# Tuning a minibinder against the NUDIX enzyme MutT

The target is MutT, an 8-oxo-dGTP pyrophosphatase of the NUDIX family, from Alphaproteobacteria. Enzymes of this kind destroy an oxidized nucleotide before it can be built into DNA.

Target sequence: MAPDTRYGRFDMKKVELGAGAPQETQSQFAALCYRSAGKDGVEILLITSRDTGRWIIPKGWPMKGRNGSETALREAFEEAGVEGKPAATPIGVYSYDKVLDNGALQPCIVSVFPVKVSKLRKKYPEVGQRTRRWFKPKKAAEKVNEEELRALLANFAPA

Starting binder, 63 residues in three helices: MTLEETIERFLRRRPELVEQLQKTFFEVFGDPGNDPELQRIDALLARRRQERQEEQQRRRRRQ

The site centers on the target's strands, including Ile91 to Ser95, Ser27, Phe29, Ile109 and Ser111. Around this partly hydrophobic surface lie loop residues such as Thr25 and Pro90, and a helix bearing Glu147, Glu148 and Leu152.

All structures and binding effects here are computed predictions, and none is a laboratory measurement. Each variant is built on the best design so far, called the working design, and compared with it.

## R52Y

The binder's Arg52, in helix 3, has no steady contact with the target. Compared with the starting design, the binder carrying R52Y shows a large loss of predicted affinity. Tyr52 makes no steady contact either. Far away, the binder's Ile7 loses the target's Val93, but the contacts do not explain so large an effect.

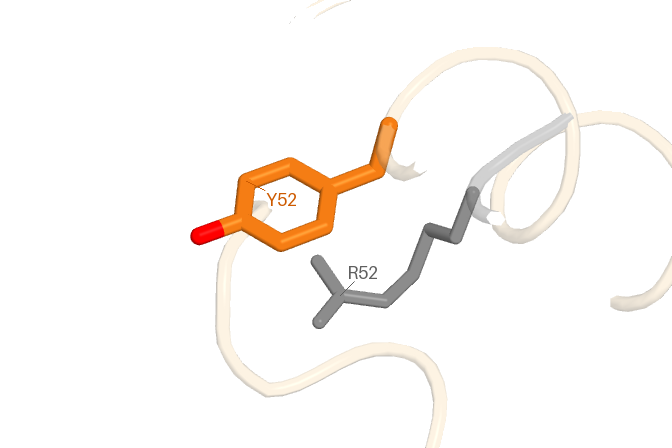
R52Y, with no target residue near enough to draw; close-ups show the old side chain in gray, the new in orange and target residues in blue. Dashes in these pictures mark polar contacts in a single prediction; the text follows the consensus of the predictions, so the two can differ.

## F10Y

Phe10, in binder helix 1, rests against the target's Val93, Tyr94, Ser95, Ile109 and Glu148. With F10Y, binding is expected to weaken sharply. Tyrosine keeps the same neighbors, though the binder's Ile7 slips off Val93. The added hydroxyl may be hard to accommodate in such an enclosed spot.

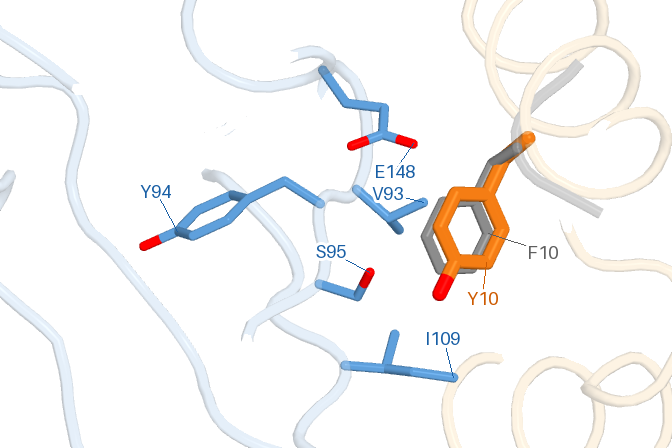
F10Y among the target's Val93, Tyr94, Ser95, Ile109 and Glu148.

## R13K/E27N

The binder's Arg13 hydrogen-bonds to the target's Ser95 and forms a salt bridge with Glu148, while its Glu27 makes a backbone hydrogen bond with the target's Gly68. For R13K/E27N, modelled binding gets much worse. Lys13 pairs with Glu147 instead, and Asn27 lies against the target's Met12. Both original attachments are gone, so either mutation could be responsible.

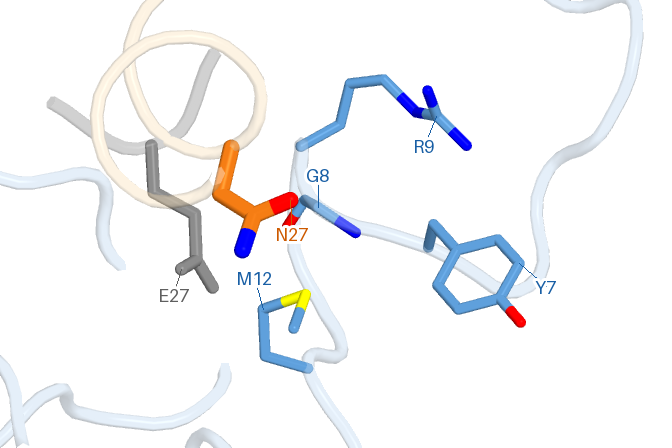
E27N near the target's Tyr7, Gly8, Arg9 and Met12, with the old binder laid onto the new pose.

## Q20A/E27M

Gln20, in binder helix 2, touches the target's Thr25 and Ile109 and hydrogen-bonds to Ser27. Glu27 holds the backbone link to Gly68. Q20A/E27M is predicted to bind more loosely than the working design. Ala20 reaches only Thr25, and Met27 leans on the target's Ser27 and Phe29 without that link. The new hydrophobic contact apparently cannot repay the lost hydrogen bonds.

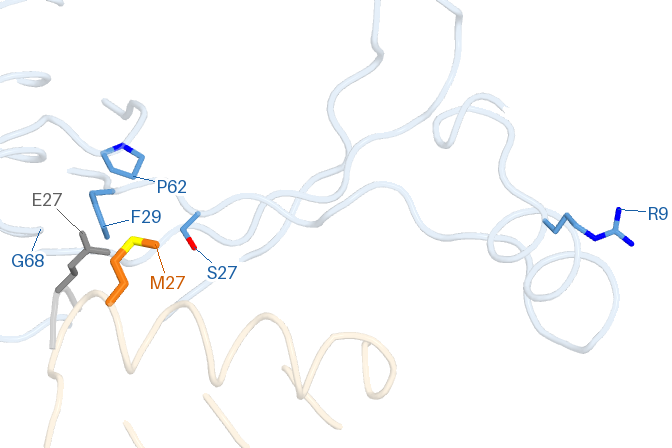
E27M with the target's Arg9, Ser27, Phe29, Pro62 and Gly68.

## R14H

Arg14, in the loop after binder helix 1, hydrogen-bonds to the target's Ser95. The binder carrying R14H shows a gain in predicted affinity. His14 bonds to Glu148 instead, and its compact ring may position a hydrogen-bond donor by that carboxylate more readily than a long, flexible arginine. R14H joins the working design.

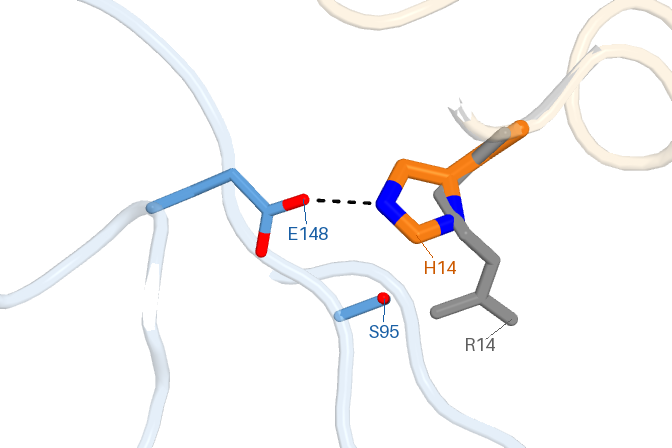
R14H beside the target's Ser95 and Glu148, with the old binder laid onto the new pose.

## L21F

The binder's Leu21, in helix 2, sits against the target's Ile109. Once L21F is applied, the modelled interaction weakens greatly. Phe21 reaches Val93 as well, but the binder shifts, pulling its Ile7 off Val93 and its Gln20 off the target's Gln26 and Ser27. The ring is probably too bulky for this space.

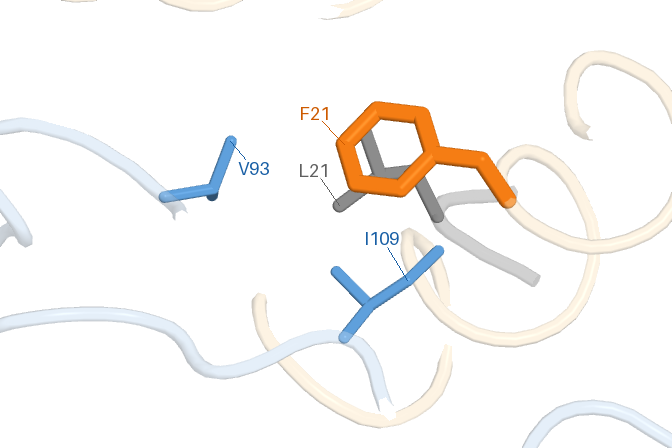
L21F against the target's Val93 and Ile109.

## K23V

The binder's Lys23 only grazes the target's Glu24. With K23V, predicted binding gets much worse. Val23 has no steady partner, and in the shifted pose the binder's Gln20 loses its bond to Ser27. Valine's poor fit in helices, or the loss of a positive charge near Glu24, may contribute.

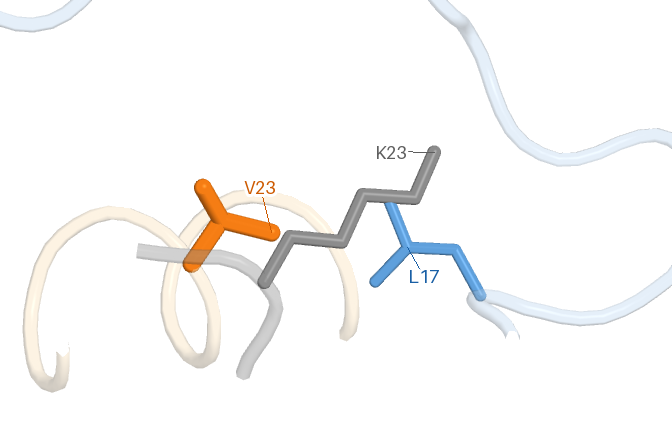
K23V near the target's Leu17, with the old binder laid onto the new pose.

## T6M/F10R

In binder helix 1, Thr6 brushes the target's Ile91 and Gly92, and Phe10 fills the spot between Val93, Ile109 and Glu148. T6M/F10R is predicted to be far looser than the working design. The model cannot place this binder reliably, so there are no contacts to read. Burying a charge in place of the ring is a plausible cause, though T6M is not tested alone.

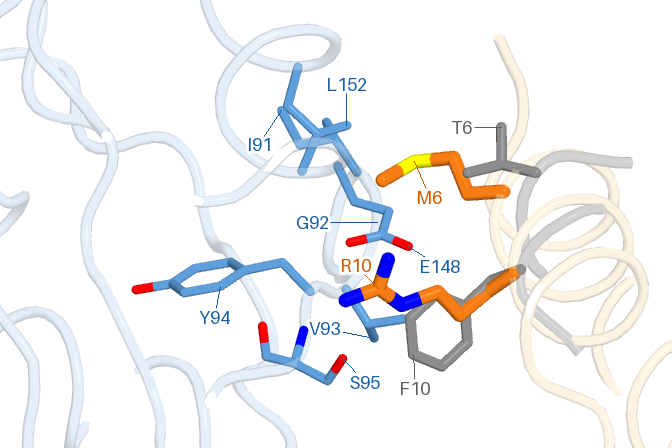
T6M/F10R laid onto the earlier design's pose, near the target's Ile91 to Ser95, Glu148 and Leu152.

## T6R/V28I

The binder's Thr6 lies lightly on Ile91 and Gly92, and its Val28 touches the target's Ser111. The binder carrying T6R/V28I shows essentially no change in predicted affinity. Arg6 hydrogen-bonds to the Ile91 backbone and lies along the target's Leu152, while Ile28 touches Pro90 and Ser111. The pose moves, perhaps offsetting these additions, and the pair is not kept.

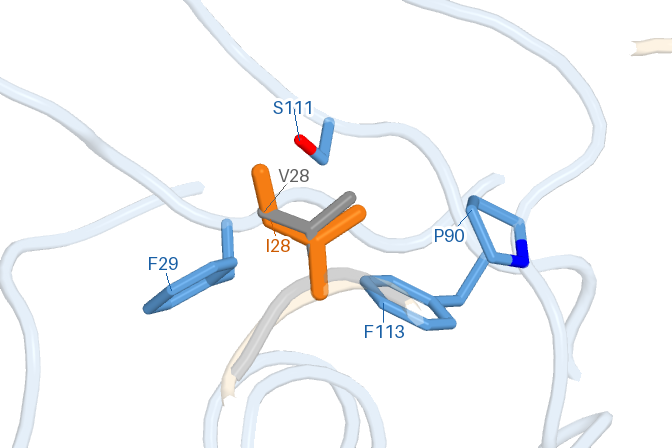
V28I with the target's Phe29, Pro90, Ser111 and Phe113.

## E27P

In the working design, the binder's Glu27 rests on the target's Phe29 and bonds to the Gly68 backbone. With E27P, binding is expected to weaken severely. Pro27 meets the target's Phe10 instead, and the shifted binder loses its hold on Ser27 and Ser111. Proline lacks a backbone NH and tends to disrupt helices, which may unsettle this part of helix 2.

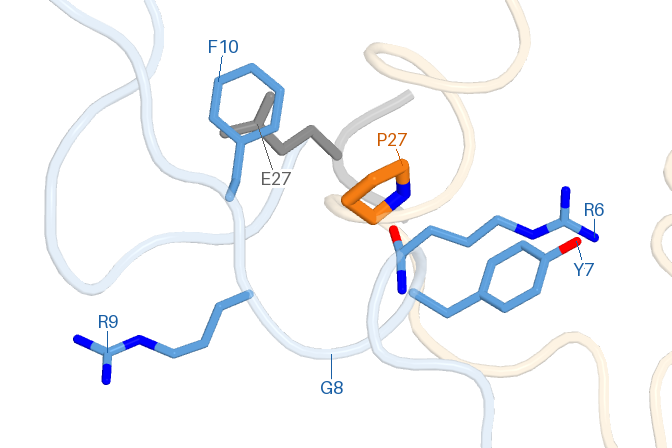
E27P near the target's Arg6 to Phe10, with the old binder laid onto the new pose.

## L3Y

Leu3, at the start of binder helix 1, covers the target's Pro90 and Ile91. For L3Y, modelled binding gets far worse. Tyr3 keeps both and adds Gly92, but the binder moves and its Gln20 lets go of Gln26 and Ser27. A larger side chain at one end may lever the other helix out of place.

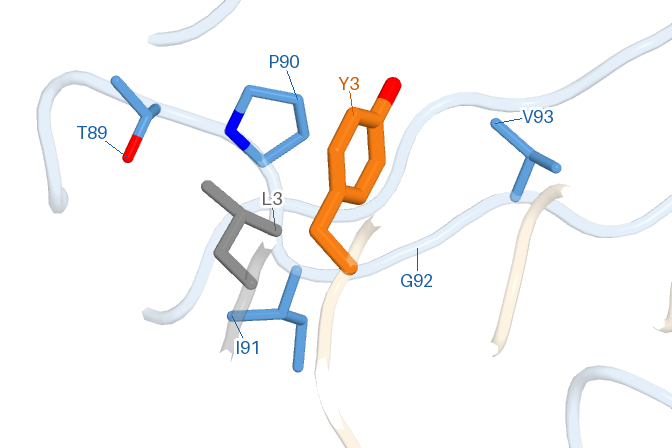
L3Y beside the target's Thr89 to Val93.

## K23F/Q53F

The binder's Lys23 sits at the fringe by the target's Glu24, and its Gln53, in helix 3, has no steady partner. K23F/Q53F is predicted to be much looser than the working design. Phe23 finds the target's Met12, Phe53 finds nothing steady, and the shifted pose again costs the Ser27 hydrogen bond. Exposed aromatic rings may be a liability, but their effects cannot be separated.

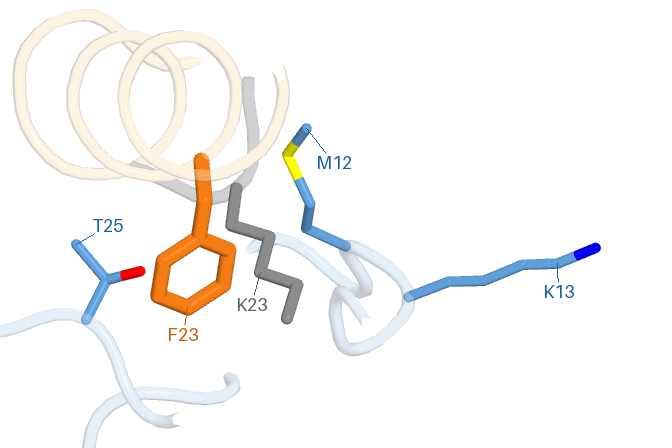
K23F near the target's Met12, Lys13 and Thr25, with the old binder laid onto the new pose.

## V28I/Q53E

The binder's Val28 contacts the target's Ser111, while its Gln53 lies outside the interface. The binder carrying V28I/Q53E shows a large drop in predicted affinity. Ile28 now meets the target's Phe29, Pro90 and Phe113, Glu53 stays unpaired, and the binder's Ile7 leaves Val93 as the pose shifts. V28I was tolerated alongside T6R, so the loss cannot simply be pinned on it.

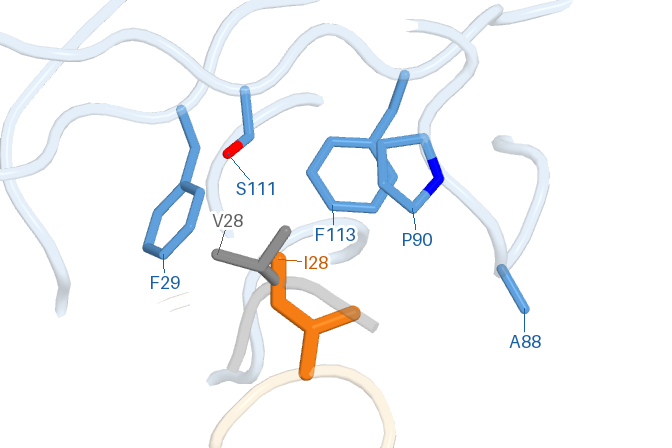
V28I with the target's Phe29, Ala88, Pro90, Ser111 and Phe113.

## H14K/Q57R

The binder's His14 bonds to the target's Glu148, and its Gln57, in helix 3, makes no steady contact. When H14K/Q57R is applied, predicted binding weakens greatly. The pose shifts and Lys14 bonds to Ser95, as the original arginine did, while Arg57 has no partner. This fits a preference for histidine at Glu148, although Q57R may share the blame.

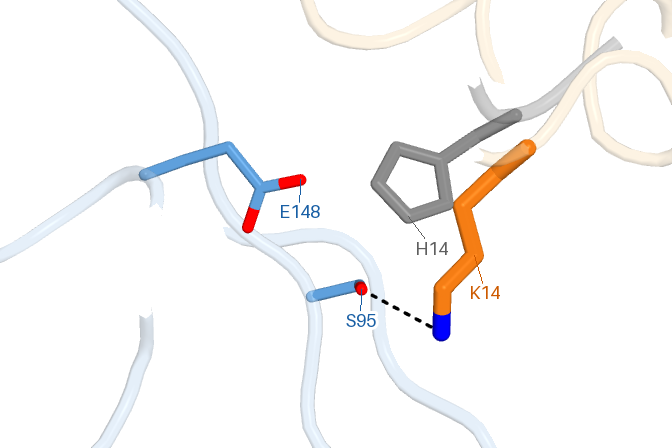
H14K beside the target's Ser95 and Glu148.

## T6R/I7L

The binder's Thr6 skims the target's Ile91 and Gly92, and its Ile7 sits on Val93. With T6R/I7L, modelled binding gets better. Arg6 again reaches the Ile91 backbone and Leu152, and Leu7 keeps Val93. Arginine's length suits both jobs, and leucine may sit more comfortably in the helix. Since T6R brought no gain with V28I, the credit belongs to the pair, and both enter the working design.

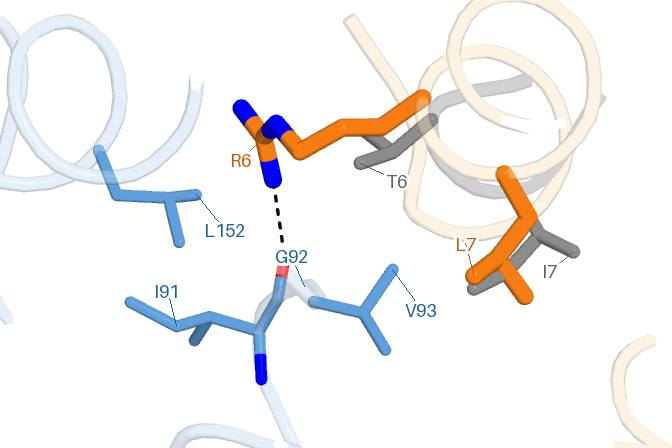
T6R/I7L with the target's Ile91, Gly92, Val93 and Leu152.

## R12E/T24Q

The binder's Arg12 has no steady target contact, and its Thr24 just reaches the target's Ser27. R12E/T24Q is predicted to be about level with the working design. Glu12 stays free, and Gln24 settles against Ser27. Neither appears to add or disturb much, and the pair is not carried forward.

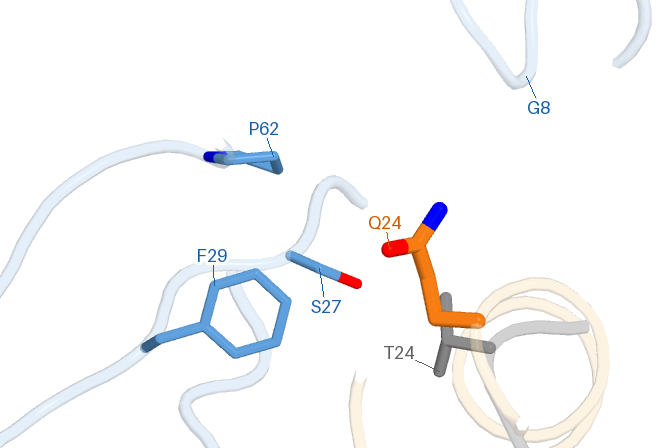
T24Q near the target's Gly8, Ser27, Phe29 and Pro62.

## Q20A/T24Q

The binder's Gln20 touches the target's Thr25, Gln26 and Ile109 and bonds to Ser27, which Thr24 only grazes. The binder carrying Q20A/T24Q shows a loss of predicted affinity. Ala20 keeps only Thr25, while Gln24 bonds to Ser27, Ser111 and the backbones of Gln28 and Ile109. Yet the pose shifts and the Gly68 link breaks. With T24Q tolerated in the previous pair, removing Gln20 is the likelier cause.

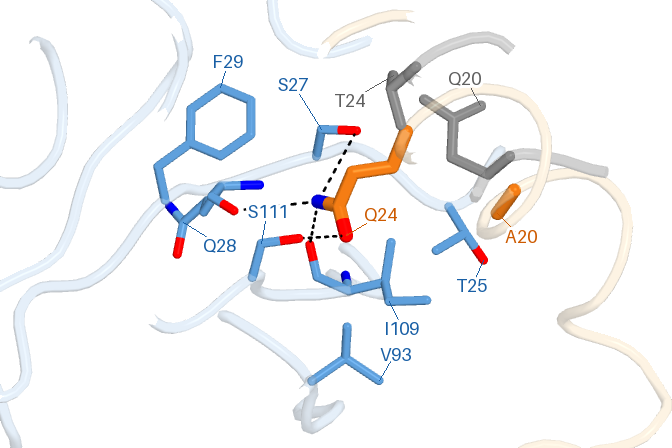
Q20A/T24Q among the target's Thr25, Ser27, Gln28, Phe29, Ile109 and Ser111.

## L17H

Leu17, early in binder helix 2, lies on the target's Thr25. With L17H, binding is expected to weaken sharply. His17 bonds to Thr25 and touches Ile109, but farther along the helix the binder loses Gly68, Pro90 and Ser111. Fitting in the polar ring may tilt the helix's far end away.

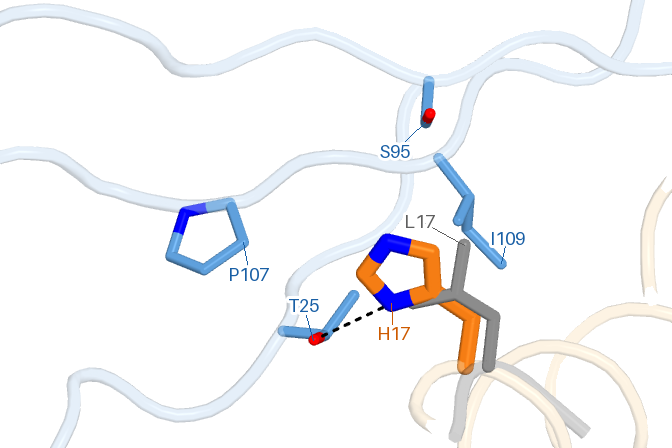
L17H with the target's Thr25, Ser95, Pro107 and Ile109.

## The design with T6R/I7L/R14H

The best design carries T6R/I7L/R14H. It is predicted to bind far better than the starting binder, and its interface is modelled with confidence.

Final sequence: MTLEERLERFLRRHPELVEQLQKTFFEVFGDPGNDPELQRIDALLARRRQERQEEQQRRRRRQ

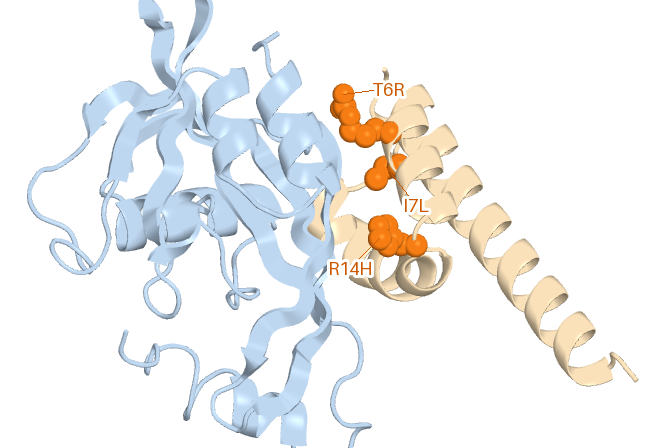
The final complex, with the target in pale blue, the binder in pale orange and the side chains that differ from the start as orange spheres.

## What this target wants

The predictions favor a close-fitting hydrophobic face on the target's strands. On the binder, that means Phe10 at the center, leucines at 3, 7, 17 and 21 against the target's Ile91, Val93, Thr25 and Ile109, and Val28 and Phe29 by its Pro90.

Around that face, they favor well-placed polar groups. The binder's Arg6, paired with Leu7, reaches the target's Ile91 backbone, and its Arg13 and His14 meet the acidic Glu147 and Glu148. Its Gln20 holds the target's Ser27, and its Glu27 keeps the backbone link to Gly68.

The predictions argue against aromatic rings at binder positions 3 and 21, added polarity at 10 and 17, alanine at 20, hydrophobic replacements for Lys23, and proline at 27. Helix 3 makes no steady contact, yet every variant that changes it fares much worse, so it should not be assumed free to vary. Above all, a new contact is no guarantee of better predicted binding, especially when it costs the binder its existing ones.